Tuning a minibinder against an amidohydrolase-related domain

The binder covers a stretch of helices and loops on a bacterial amidohydrolase-related domain-containing protein, where greasy side chains lie among polar and charged ones. All structures and binding changes here are computed, and none is confirmed by measurement.

The target sequence: MNPEVYEKYEIIDAHSHIFPDKIADTATDSIGHFYDMPMNNRGFSEKLIEAGSRIGVKKYLVCSTATSPRQTNNINHFIAQECEKHKCFYGFGTTHADSEDLEADIEQIISLGLHGVKLHPDFQKFNADSPEAFRIYELMEGRLPLLIHCGDARYDYSAPFRIKSIHDNFPKLQILAAHLGGYQQWDEAEKTLAGLENVRFDVSSSLAFITPERAAALVRKYGIENCFFGSDFPMWSHEDELMRFLKLGFTEKENQMILADNFKAFLGLEV

The starting minibinder, 79 residues long: SMSFAERTRRVIGGEASPQESKQLALDLKDAFDDNEFSDEEIELMGQADKQLWEKKKNGEPMTDEELFLLESFNDMFRQ

Backbone model:
């Protein structure tokens, strides 16, 4: 990409998946198989940094998902280790609705210096607003933000109405509702999630599927200050996602908010 | 005793019984969750996962054992 396109902006990627080198190729393939989509890249930390550098990304939210309660310890230590290696990473930890000791999971995430919790109800096979999941949010509210995958036309595990249920029951929980709040369910997400306090949205895995006009209208309905740029690496190219984002037609000030300033405000970082 | 790699090849080769295949999937998940796999074993499972997925994608006939093993691999690796 021509540097003149992005040099005027500070850019933060609010949504990236990484995996241990040992399993990164297989994990990448498994995600692509789940969505029946080609993966743009492979889920290695070094490849994330290489890809993001092509559009001048300065910081990355990095996460991985425990599909079994027994995986949480190893994943959280892996993410923390990668954050030690790469100071450009803001790590989110994992937990699982079936964990035998959710309090220990949350305390581990905090003690490791991780900045929040990522959940993926469709991968982890739980209803986002189940009683077991509420136990997680109770432990997080007022302490850690939630990044949650939202939407899938095939399932309702992470449907927008469940995300609203989380907000209604845990109004102080800061929620980043991924994929404009509803992958494949953007109309329902708009009706259900727009205007909720403490609910923000990333644009990852959305801009390739809806028109620039529809995406821009949705972002304005949610509020410019509530939306974040993200790639959903390794699925999408950083260059392609930035080009799609810039076609939305926001002002340079609005672009700067979505590309970095909103994420900094969300995590309580200095702007 | 037979390695995970050998047991996996038997399922894909159509040589494994339904009970042998179910036990393999349970054993693989247990070992994966405990971080008990070598780099070589992870590579072999990744190759098997890709092979089974391509078979499903191409509409080739699959046994219930192959489909169960494929789903087990997805659950292990989809992080």

Mutations are always in the binder. Each variant is compared with the baseline, the best design up to that point.

What happens to binding with D75E and F77L? D75 forms a salt bridge with target K125 and a backbone hydrogen bond with T67, while F77 rests on target I23 and T26. Predicted binding falls sharply. E75 keeps the T67 bond but loses the bridge, and L77 reaches only T26. Either loss could be responsible.

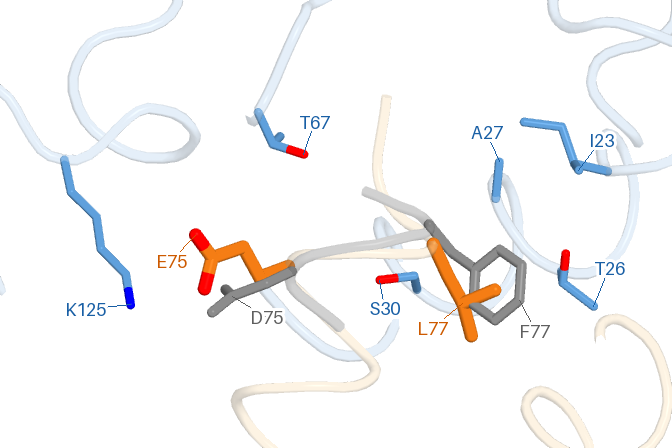
D75E and F77L near target I23, T26, T67 and K125, with old side chains gray, new ones orange and target residues blue. Each close-up shows one of several predicted models, with close polar atoms joined by dashes; the text counts only contacts that most of the models share.

Is a variant with N35D and F37L likely to gain or lose affinity? In this binder loop, N35 grazes target N74 and F37 makes a backbone hydrogen bond with target K22. It is predicted to gain, and both mutations enter the baseline. D35 forms a salt bridge with K22, which L37 only brushes. The charge pairing may help, but neither mutation is tested alone.

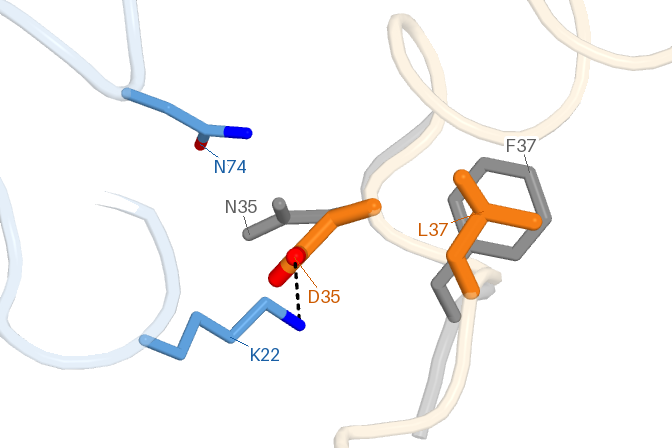
N35D and F37L near target K22 and N74.

How does F32N affect binding, given that F32, in the binder's second helix, leans on target I23? The predicted effect is unfavourable. N32 leaves I23 and just skims target Q71. A small polar amide is probably a poor substitute for a ring against a greasy side chain.

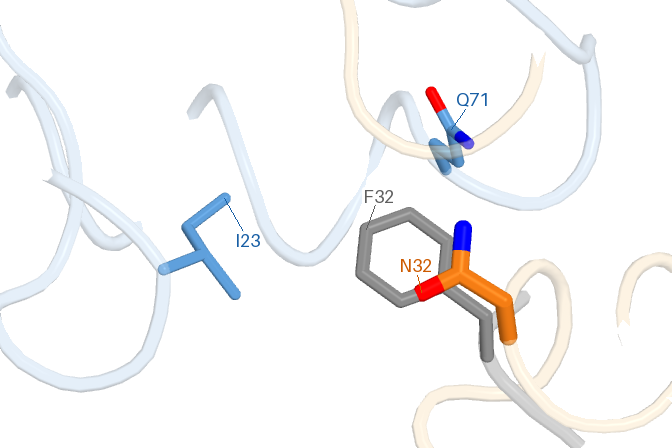
F32N near target I23 and Q71.

Does S17T, at a loop position with no lasting target contact, alter binding? In the prediction it doesn't appear to, and the baseline stands. T17 also stays clear of the target, so its extra methyl group presumably has little to act on.

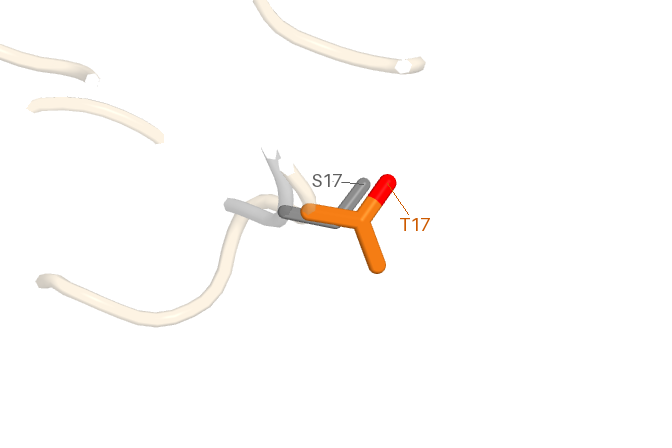
S17T, with no target residue close enough to draw.

Can G46A with Q79E be regarded as beneficial? G46, in the third helix, hardly meets target T26. The terminal Q79 lies against target F19 and hydrogen-bonds with T65 through the backbone. No, the pair is predicted to be detrimental. A46 still hardly meets T26, while E79 adds contacts with target I23, I75 and S64. Placing another negative charge among greasy residues may cost more than those contacts return.

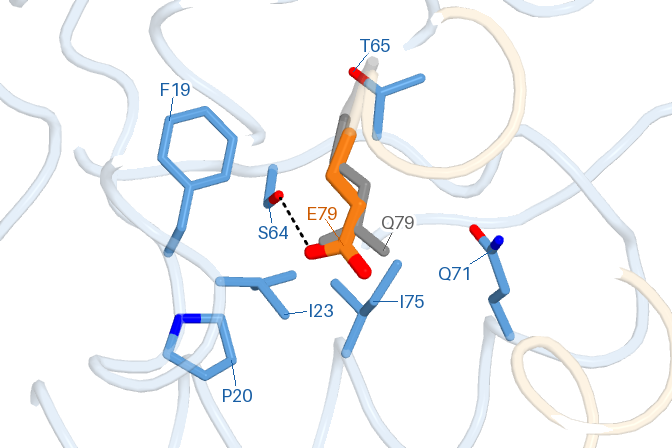
Q79E near target F19, I23, S64, T65 and I75.

Do D30Q and L37Q represent an improvement? D30 makes a salt bridge with target R70, and L37 brushes target K22. No, the prediction is a regression. Q37 remains at the fringe of K22, and Q30 has no lasting contact. Losing the charge pair with R70 is the likelier cause.

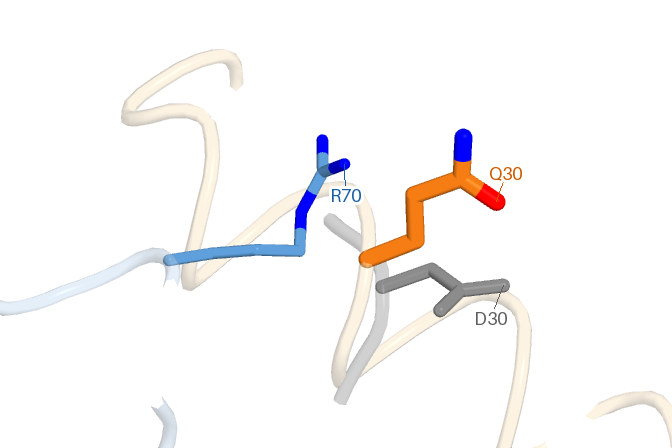
D30Q near target R70.

What becomes of binding with G46L and F77K? G46 grazes target T26, and F77 now rests on T26 alone. Predicted binding drops steeply. L46 presses against T26, and K77 against T26 and S30. Elsewhere, binder I42 leaves target I23 and binder Q79 loses its bonds to target T65. Added bulk or an awkwardly placed charge may shift the binder.

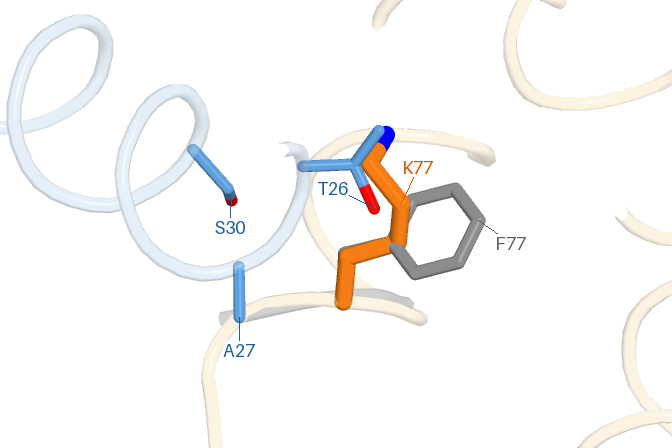
F77K near target T26, A27 and S30.

Should G46T with R78V raise or lower affinity? G46 has only its faint contact with target T26, while R78, in the binder's tail, lies across target S30, F34 and F123. Probably neither: predicted affinity holds, and the baseline is unchanged. T46 meets T26, and V78 keeps the arginine's partners and adds I31. This patch may need carbon contact more than charge.

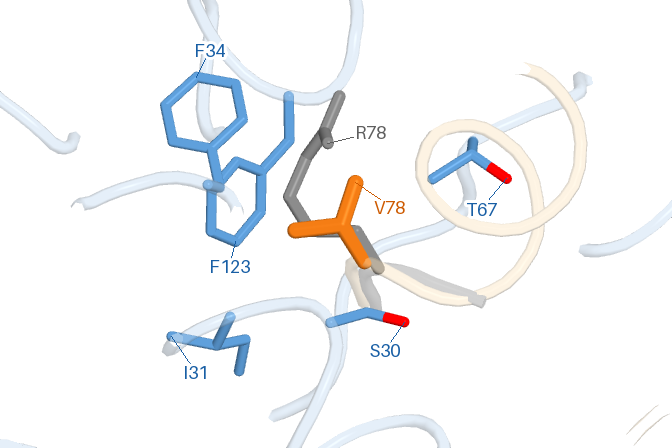
R78V near target S30, I31, F34 and F123.

What is the effect of N74S and R78K? Binder N74, in the fourth helix, touches and hydrogen-bonds to target H33, and R78 covers target S30, F34 and F123. The computed effect is neutral, so neither is kept. S74 gives up H33, and both new residues make backbone hydrogen bonds with S30. K78 still meets both rings, its carbon chain apparently standing in for arginine's.

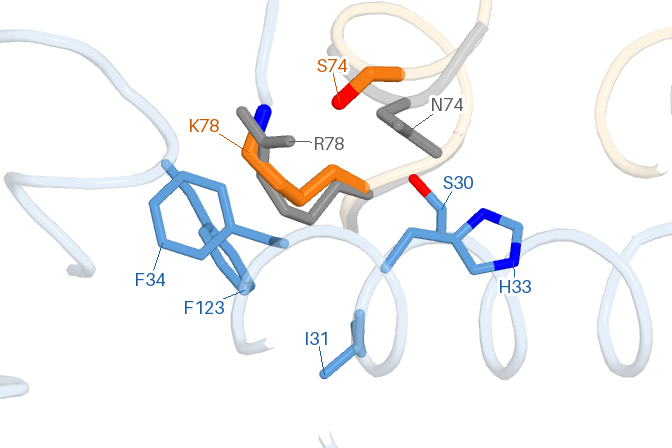
N74S and R78K near target S30, H33, F34 and F123.

Do N74Y and F77Y, replacing the binder's contacts with target H33 and T26 respectively, affect binding? They seem to: predicted binding weakens greatly. Y74 loses H33 and barely reaches target S30, while Y77 stays on T26. The previous variant tolerates losing H33, so the bulk at 74 or the added hydroxyl at 77 is more suspect.

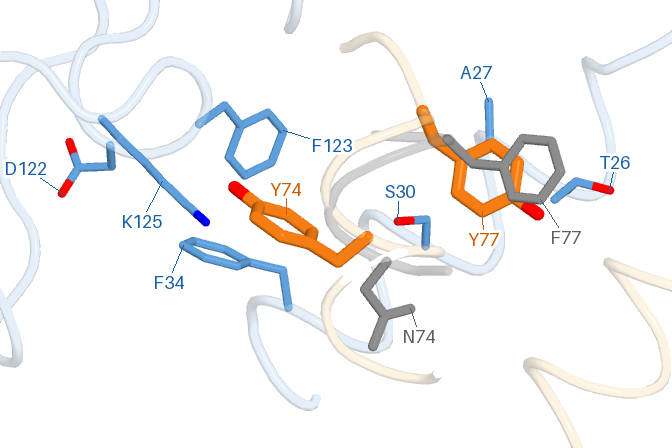
N74Y and F77Y near target T26, S30 and F34.

Are L37F and D75L beneficial? L37 skims target K22, and D75 pairs with target K125. No, they are computed to be detrimental. The restored F37 regains its backbone bond with K22. L75 makes one with target T67 but cannot form a salt bridge, although binder E71 picks up K125. The lost aspartate may matter, as may undoing F37L.

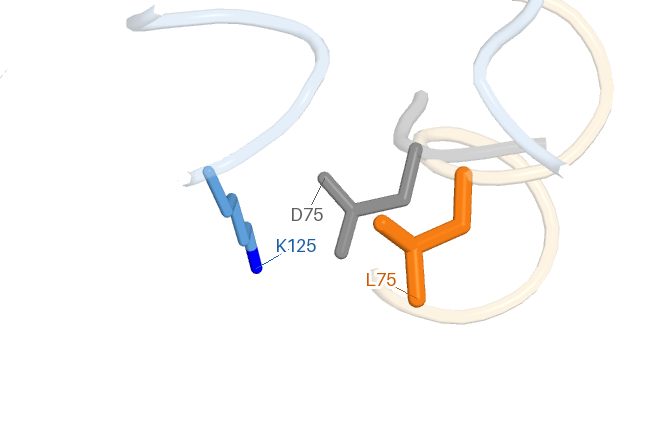
D75L near target K125.

Does D35Q, at the position bridging to target K22, make a better binder? Predicted binding is neither better nor worse, and D35 stays. Q35 settles against target N74 instead. The bridge thus looks replaceable, and it may not be the whole explanation for the earlier gain from N35D and F37L.

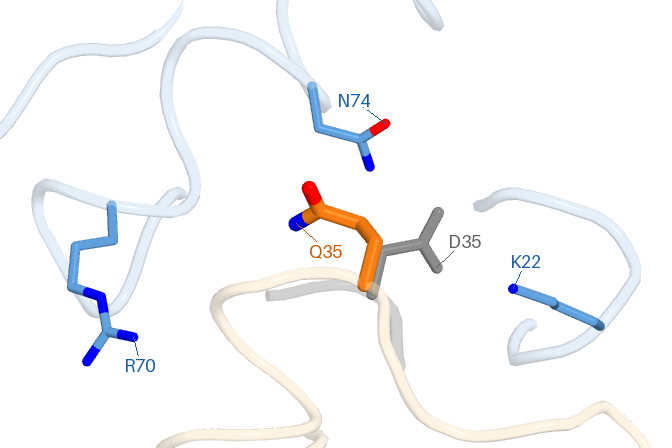
D35Q near target K22, R70 and N74.

How does binding respond to D39Y? D39, in the third helix, bridges to target K22 in the starting design but scarcely reaches it in the baseline. Predicted binding increases, and Y39 joins the baseline. The tyrosine lies against K22. A ring can cover lysine's long carbon chain, which plausibly serves better than a poorly engaged acid.

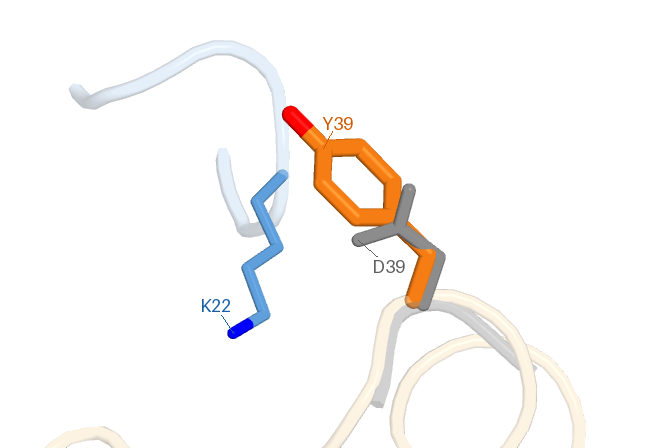
D39Y near target K22.

Is affinity likely to rise or fall with D49Q and R78L? D49 grazes target H33. R78 touches target F34 and F123, with backbone hydrogen bonds to S30 and T67. Affinity is predicted to rise, and both mutations are carried forward. Q49 reaches H33 and hydrogen-bonds to S30, while L78 nestles against S30, I31, F34 and F123 and keeps the T67 bond. Binder K50 also gains a salt bridge with target D29, though it nears the like-charged R42. The longer amide and the greasy leucine both seem to suit their surroundings, but their contributions cannot be separated.

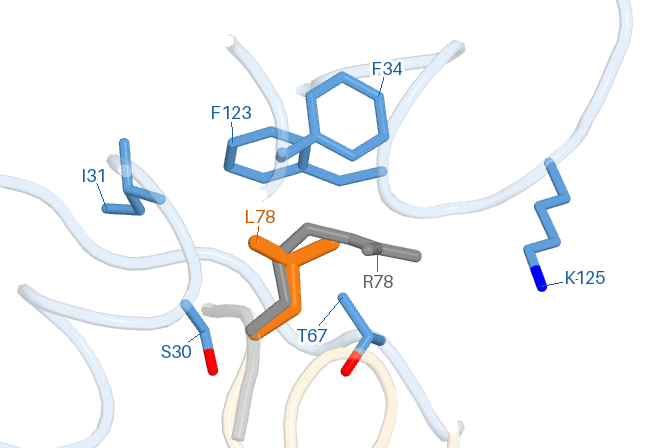
R78L near target S30, I31, F34 and F123.

What do D34N and Q79A do to binding? D34 forms a salt bridge with target R70. Q79 touches target F19 and I75 and hydrogen-bonds with S64, T65 and Q71. Predicted binding is about the same, so the baseline stands. N34 holds R70 by a hydrogen bond, and binder D33 gains a bridge to it, perhaps compensating. A79 keeps only F19, and the contacts do not explain why that costs so little.

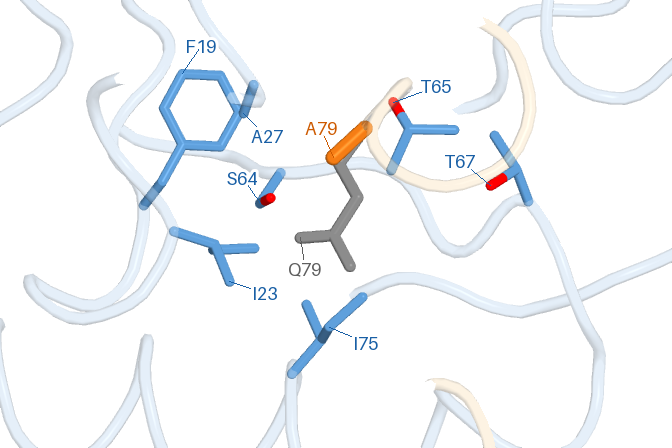
Q79A near target F19, S64, T65 and I75.

The best design carries N35D, F37L, D39Y, D49Q and R78L. Its modelled interface is confident, and it is predicted to bind far better than the starting design.

Its sequence: SMSFAERTRRVIGGEASPQESKQLALDLKDAFDDDELSYEEIELMGQAQKQLWEKKKNGEPMTDEELFLLESFNDMFLQ

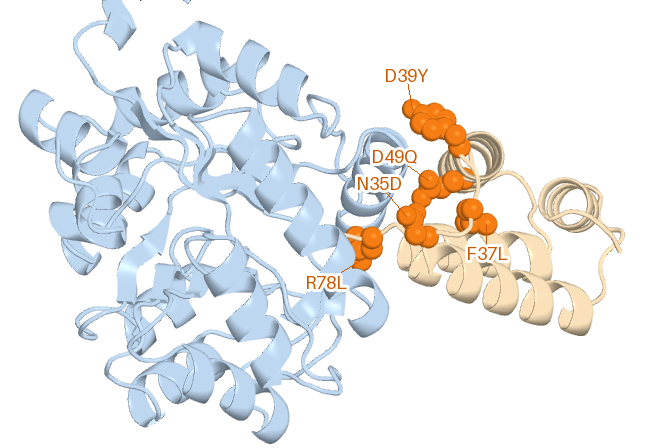
The final complex, with the target pale blue, the binder pale orange and side chains that differ from the start as orange spheres.

For this target, the predictions favor greasy contacts flanked by acids. The clearest preferences, each tested alone, are binder F32 over asparagine against target I23, and binder Y39 over aspartate against target K22. They also favor leucine at 78, against target I31, F34 and F123, together with glutamine at 49, beside target S30 and H33.

Paired mutations give weaker grounds for keeping binder D30 by target R70, D75 by target K125, F77 on target T26, and L37 with D35 by target K22. Binder positions 17, 34 and 35 tolerate the polar replacements tried. The predictions argue against replacing F77, since every variant that does so fares far worse, and they suggest caution with bulky residues at 46 or 74 and an acidic side chain at 79, though none of these is tested alone.